The target is a FAS1-like dehydratase domain-containing protein from Chloroflexota.

Target sequence: MNIKYAKKELDREYYSGPFLITEKLIAQFKNLNITKNQSSIFDNNVSSAEICNLFMPSLHKPDIKIEFGNLVFFAGQTMDLLSDVSSGDTLTASTKLSNVYSKTGRSGKMVFIEWKIIFKNQKNEYVSKIKESFVRIET

Starting nanobody, numbered sequentially along the chain: EVQLVESGGGVVQPGGSLRLSCVASRIDFSTTPMAWYRQTPGNQRDWLATIQSTGSTNYADSVKGRFTVSRDNAKNTVYLQMNSLRPEDTALYYCRDLVDDYWGQGTLVTVSS

Computed backbone of the complex, before any changes:
Amino acid sequence: MNIKYAKKELDREYYSGPFLITEKLIAQFKNLNITKNQSSIFDNNVSSAEICNLFMPSLHKPDIKIEFGNLVFFAGQTMDLLSDVSSGDTLTASTKLSNVYSKTGRSGKMVFIEWKIIFKNQKNEYVSKIKESFVRIET
Amino acid sequence: EVQLVESGGGVVQPGGSLRLSCVASRIDFSTTPMAWYRQTPGNQRDWLATIQSTGSTNYADSVKGRFTVSRDNAKNTVYLQMNSLRPEDTALYYCRDLVDDYWGQGTLVTVSS
């Protein structure tokens, strides 16, 4: 089934950052995760790449002008943690629209939008790769 | 098309060592960051180690100090040296090309007493 959207945006890369990683930011991130993880709260010089989640709202995502759906929900995320992050690192993210597809069930049509995000550090090294999905439905 | 072929898996007793190899073909290996993962039945693939094209390495906490990733760009090969193996290290081990997300078929490591 054909979905109308700005198809020129498919696989086009948009960059965000730089995002400076500080000891304070790492400490704040670890405090947010203290109920899930009891380790490493005393070492604020190094963090897992999960800290990249703090920058997800700041990423540049173009309006792809999808002609479907009046409600949008977060449909999930997968995250590949590829390198630790250190205080003093500067991260850059590339964001691209990687897929738009539909599913139809008894409750109606759903349109899924998938974004791929790659975070790299100042040495152009891979820190994380993230796949993020949203679903549009009509009521 | 890119091919990644893992080898070196086998059966080993707890406390033993194994060295895994992953040979890559049809990629620009010297500029390609590579990673090792493992998977137990019914679970997602777990990241273990990354080796960047710069030679920089990072490890999951579960394997730090026991596993070492290295690369030989002349042989288009990435290695995983696994020491002090434990029964919980039993898994199918995969290498991955981090640029284009190609995966190998996996090599089985069994650690049993």

All structures and binding outcomes here are computed predictions, not measurements.

## Step 1: T50V and V99I

What happens when the nanobody takes T50V in CDR2 and V99I in CDR3? It is predicted to bind worse, so the starting sequence remains the working design.

V50 still touches target L82 but lacks the hydroxyl for threonine's hydrogen bond to that residue's backbone. Where V99 only grazes the target, I99 rests against Y126 and makes a backbone hydrogen bond to K116. Binder D101 gains a salt bridge to target K131 but nears the like-charged D80, while binder W47 and N58 lose their packing against L82 and S83, respectively. The losses may outweigh the gains, though neither mutation can be blamed alone.

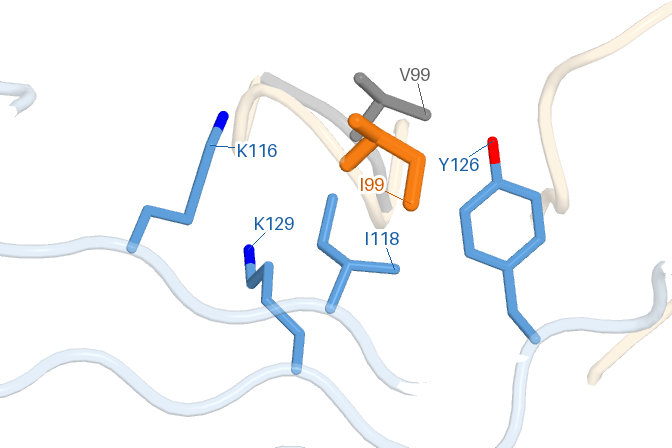
V99I near target K116, Y126 and K129, with the old binder laid onto the new pose (old side chain gray, new orange, target residues blue). Only one of the repeated predictions is pictured each time, with dashes for its possible hydrogen bonds; the text counts only contacts that most of the models share.

## Step 2: S56N

Does S56N in CDR2 make a difference? The variant is predicted to bind about as well as the working design, which keeps S56. Both side chains hydrogen-bond to target E125, and asparagine's extra packing there seems to add little.

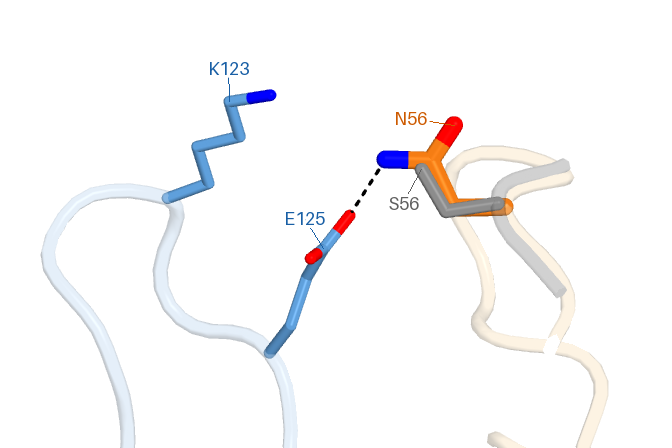
S56N beside target K123 and E125.

## Step 3: S56K and L98K

How do two lysines fare, S56K in CDR2 and L98K in CDR3? Predicted binding is worse, and both are dropped.

In the working design, S56 hydrogen-bonds to target E125, while L98 lies against target L82 and bonds through its backbone to K129. The variant cannot be placed reliably, so its contacts are unknown. A charge beside hydrophobic L82 is one plausible cost.

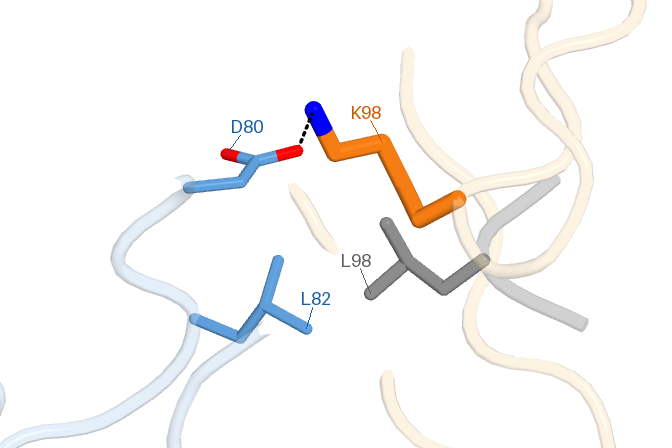
L98K with target D80 and L82.

## Step 4: N58W and L98I

What about N58W in CDR2 together with L98I in CDR3? This pair is predicted to bind better, and both mutations enter the working design.

N58 touches and hydrogen-bonds to target S83; the larger W58 spans S83 and D84 and hydrogen-bonds to D84. I98 keeps leucine's contacts and also reaches target D80. Elsewhere, binder P33 meets target L82 and binder V99 engages K116 and Y126, although L82 loses its contact with binder W47 and its hydrogen bond from T50. Broader packing probably helps, but the credit cannot be divided between the mutations.

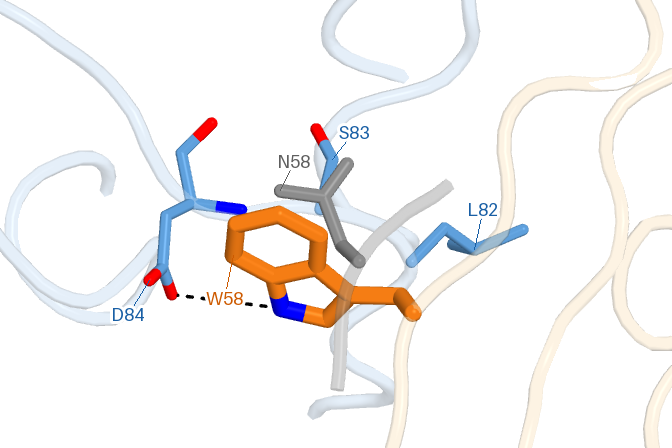
N58W with target L82, S83 and D84.

## Step 5: T50S and D101W

What follows from pairing T50S in CDR2 with D101W in CDR3? The nanobody is predicted to bind far worse, and neither is kept.

T50 touches target L82, and D101 forms salt bridges with target K129 and K131, despite lying near D80. No dependable pose emerges for the variant. Removing the charge that pairs with those lysines is a likely cost, and losing threonine's methyl group may add to it.

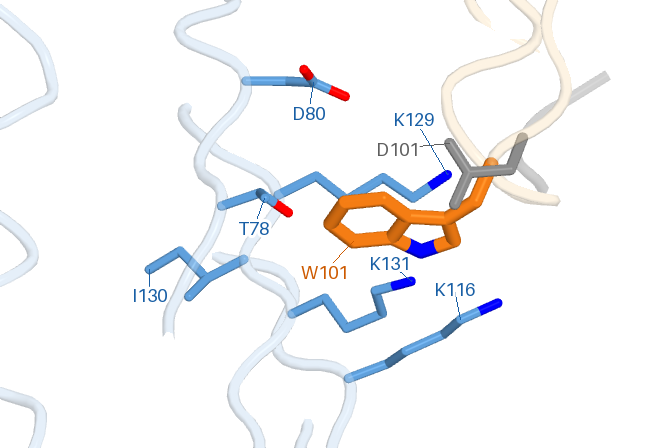
D101W among target D80, K116, K129 and K131.

## Step 6: Q52F and W58R

How does CDR2 respond to Q52F with W58R? Binding is predicted to be far worse, so the working design stands.

Q52 hydrogen-bonds to the backbone of target L82 and Y126, and W58 covers target S83 and D84. The new contacts are too uncertain to describe. Phenylalanine cannot make glutamine's side-chain bonds, and arginine lacks tryptophan's broad ring, so either could be responsible.

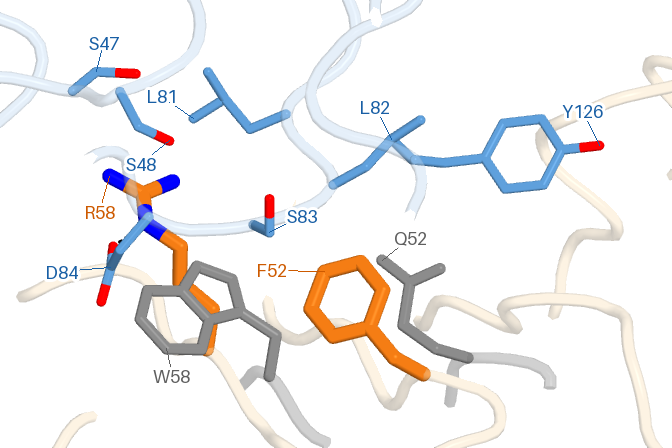
W58R and Q52F with target L82, S83, D84 and Y126.

## Step 7: R96D and I98R

What if R96D and I98R rearrange the charges of CDR3? The result is predicted to bind far worse and is set aside.

R96 forms a salt bridge with target D80, and I98 nestles against D80 and L82. The variant has no trustworthy pose. Aspartate might repel D80, even with target K129 nearby, while arginine at 98 would bring a charge up to nonpolar L82.

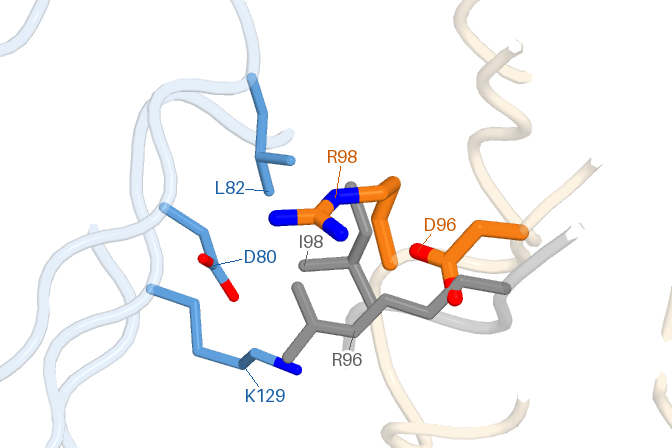
I98R and R96D with target D80, L82 and K129.

## Step 8: S56T

Does the added methyl group of S56T in CDR2 matter? The variant is predicted to bind better and becomes the working design.

Serine and threonine both hydrogen-bond to target E125, so the contacts do not explain the gain. Threonine's branched side chain may hold the hydroxyl more steadily.

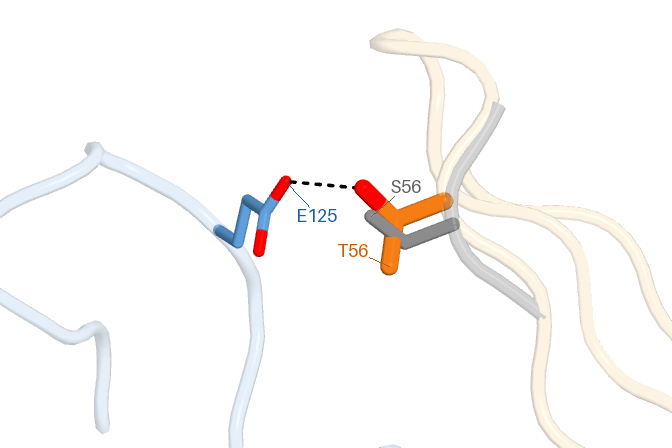
S56T next to target E125.

## Step 9: W58N

What does W58N, a return to the original CDR2 residue, do? It is predicted to make binding worse, so W58 stays.

Tryptophan now lies across target L81, L82, S83 and D84, whereas asparagine reaches only S83. This single mutation shows that W58 contributes in its own right, probably through the surface it covers.

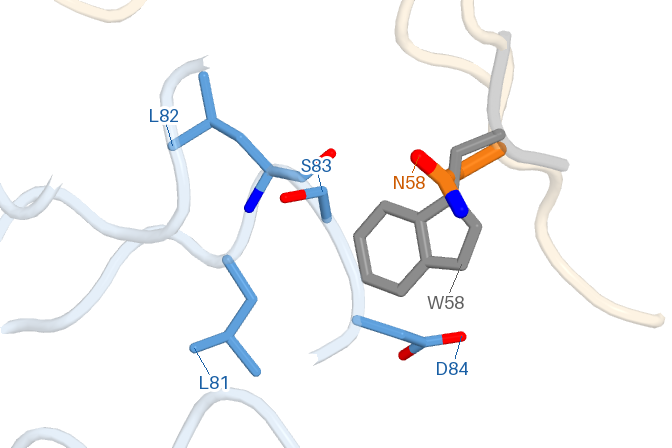
W58N along target L81, L82, S83 and D84.

## Step 10: D100W

How does D100W fare in CDR3? The nanobody is predicted to bind far worse, and D100 is retained.

Aspartate forms a salt bridge with target K116, while tryptophan finds no lasting partner. Binder P33 also loses its packing against target L82, as does Q52 against Y126. The added bulk appears to offer nothing in exchange for the charge pair.

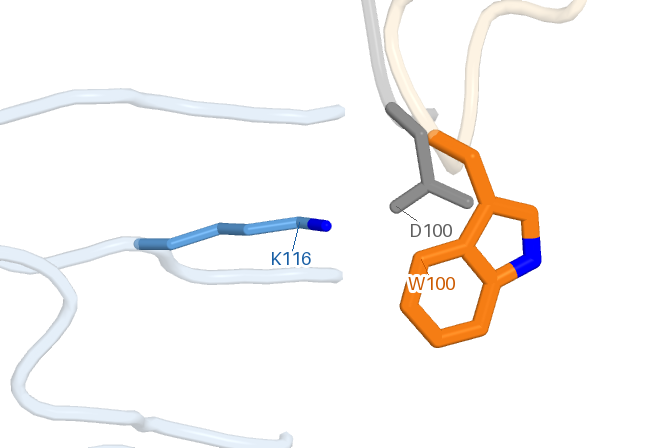
D100W beside target K116.

## Step 11: T50R and D100G

What comes of T50R in CDR2 combined with D100G in CDR3? Together they are predicted to bind far worse, and neither carries forward.

T50 barely brushes target L82, whereas R50 presses against it and hydrogen-bonds to the backbone of L81 and L82. However, G100 gives up the salt bridge to target K116. Binder Q52 gains a bond to target S83 but loses its packing with E125 and Y126, and T56 loses its bond to E125. The missing salt bridge echoes step 10, though arginine may also disturb its CDR2 neighbors.

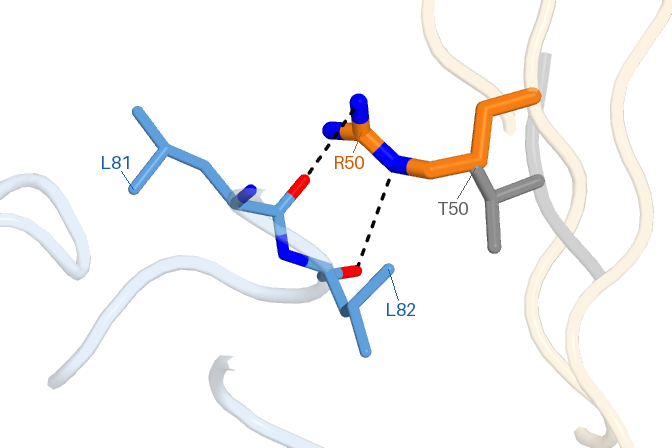
T50R with target L81 and L82.

## Step 12: R96Y

What is the effect of R96Y alone in CDR3? Far worse binding is predicted, so the working design keeps R96.

Tyrosine replaces arginine's like-charge encounter with target K129 with a hydrogen bond, but forfeits the salt bridge to D80. The bridge from binder D100 to target K116 also disappears, along with binder P33's contact with L82. Pairing with D80 seems worth more than relieving the repulsion.

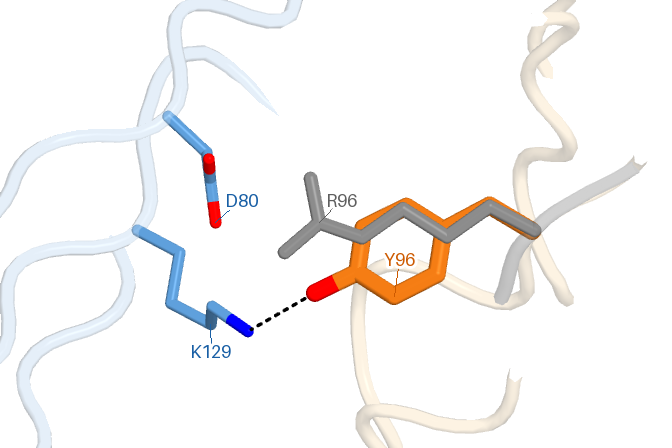
R96Y with target D80 and K129.

## Step 13: Q52L and W58F

How do the nonpolar CDR2 mutations Q52L and W58F perform? This variant is predicted to bind far worse and is discarded.

Its position on the target is unresolved. Leucine cannot reproduce Q52's hydrogen bonds to the backbone of target L82 and Y126, and phenylalanine offers less surface than W58 to the stretch from L81 to D84. As in step 6, the two possible costs cannot be separated.

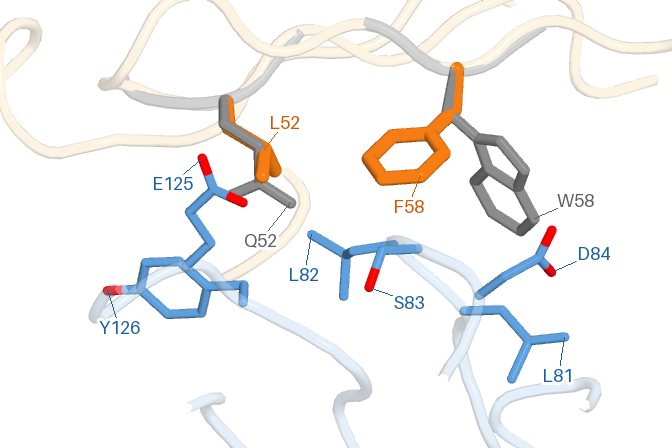
W58F and Q52L near target L81 to D84, E125 and Y126, with the variant laid onto the earlier design's pose.

## Step 14: T56L and D100L

What do two leucines bring, T56L in CDR2 and D100L in CDR3? They are predicted to leave binding far worse, and the working design is unchanged.

L56 touches target E125 without threonine's hydrogen bond, and L100 loses the salt bridge to target K116 without finding a stable replacement. Binder P33 leaves target L82, although D101 is no longer close to the like-charged D80. Every replacement of D100 so far accompanies a large predicted loss, suggesting that its charge matters.

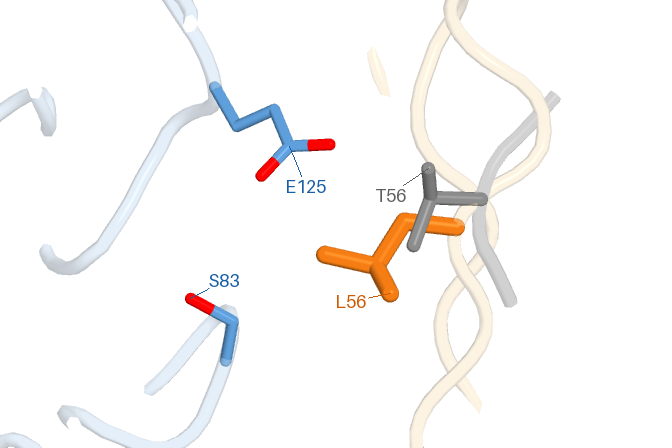
T56L with target S83 and E125.

## Step 15: T54A

What happens when T54A shortens a CDR2 side chain? The nanobody is predicted to bind far worse, so T54 remains.

Threonine both touches and hydrogen-bonds to target E125, while alanine makes no persistent contact. Binder T56 picks up some packing against E125, but that apparently cannot make up for the loss.

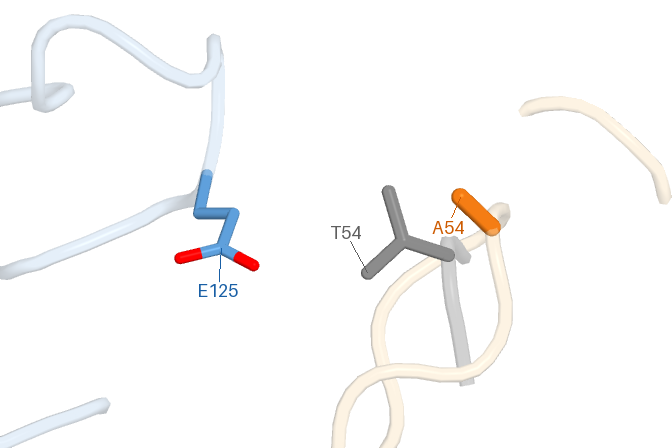
T54A next to target E125.

## Step 16: W58N and I98F

How does W58N in CDR2 behave alongside I98F in CDR3? The combination is predicted to bind far worse and is not adopted.

N58 again touches only target S83. F98 preserves isoleucine's contacts with target D80, L82 and K129 and adds packing against K129. Since W58N alone costs less, phenylalanine seems to add a penalty here, one that its contacts do not explain.

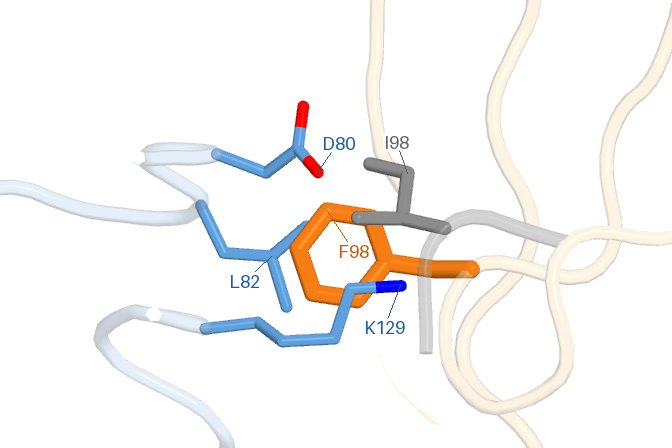
I98F with target D80, L82 and K129.

## Step 17: T50V

What does T50V in CDR2 do on its own? It is predicted to bind better, and V50 joins the working design.

T50 only skims target L82, whereas the similarly sized, nonpolar valine packs against it, plausibly a better match for leucine. In step 1, this mutation comes with V99I and removes a hydrogen bond; here that bond is already gone. Either difference could account for the opposite outcomes.

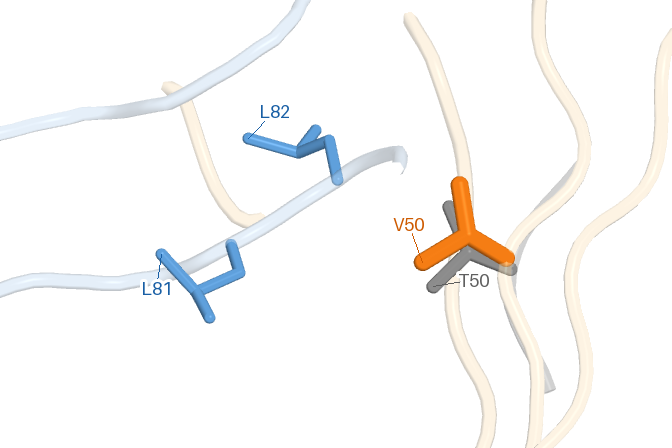
T50V with target L81 and L82.

## What the predictions favor

The best design overall carries T50V, S56T, N58W and L98I. It is predicted to bind far better than the starting nanobody, with a confidently modelled interface.

Final sequence: EVQLVESGGGVVQPGGSLRLSCVASRIDFSTTPMAWYRQTPGNQRDWLAVIQSTGTTWYADSVKGRFTVSRDNAKNTVYLQMNSLRPEDTALYYCRDIVDDYWGQGTLVTVSS

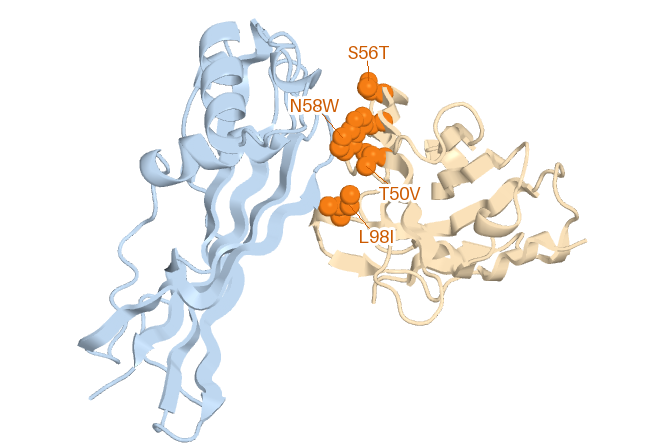
The final complex, with the target pale blue, the binder pale orange and the side chains that differ from the start as orange spheres.

The predictions favor a binder that covers the target from D80 to D84 with well-fitted, largely nonpolar side chains: a small valine at 50, a broad tryptophan at 58 and an isoleucine at 98. Binder P33 adds packing against target L82 and Y126, and V99 against Y126.

Around that patch, they favor specific polar partners. Binder Q52 hydrogen-bonds to the backbone of target L82 and Y126, and threonines at 54 and 56 offer hydroxyls to target E125. In CDR3, R96 pairs with target D80, D100 with K116, and D101 with K129 and K131.

They argue against trading those salt bridges for uncharged side chains, or shrinking T54 or W58. Nonpolar replacements for Q52 and a positive charge or aromatic ring at 98 also look unfavorable, although that evidence, like the evidence for D101, comes only from paired mutations.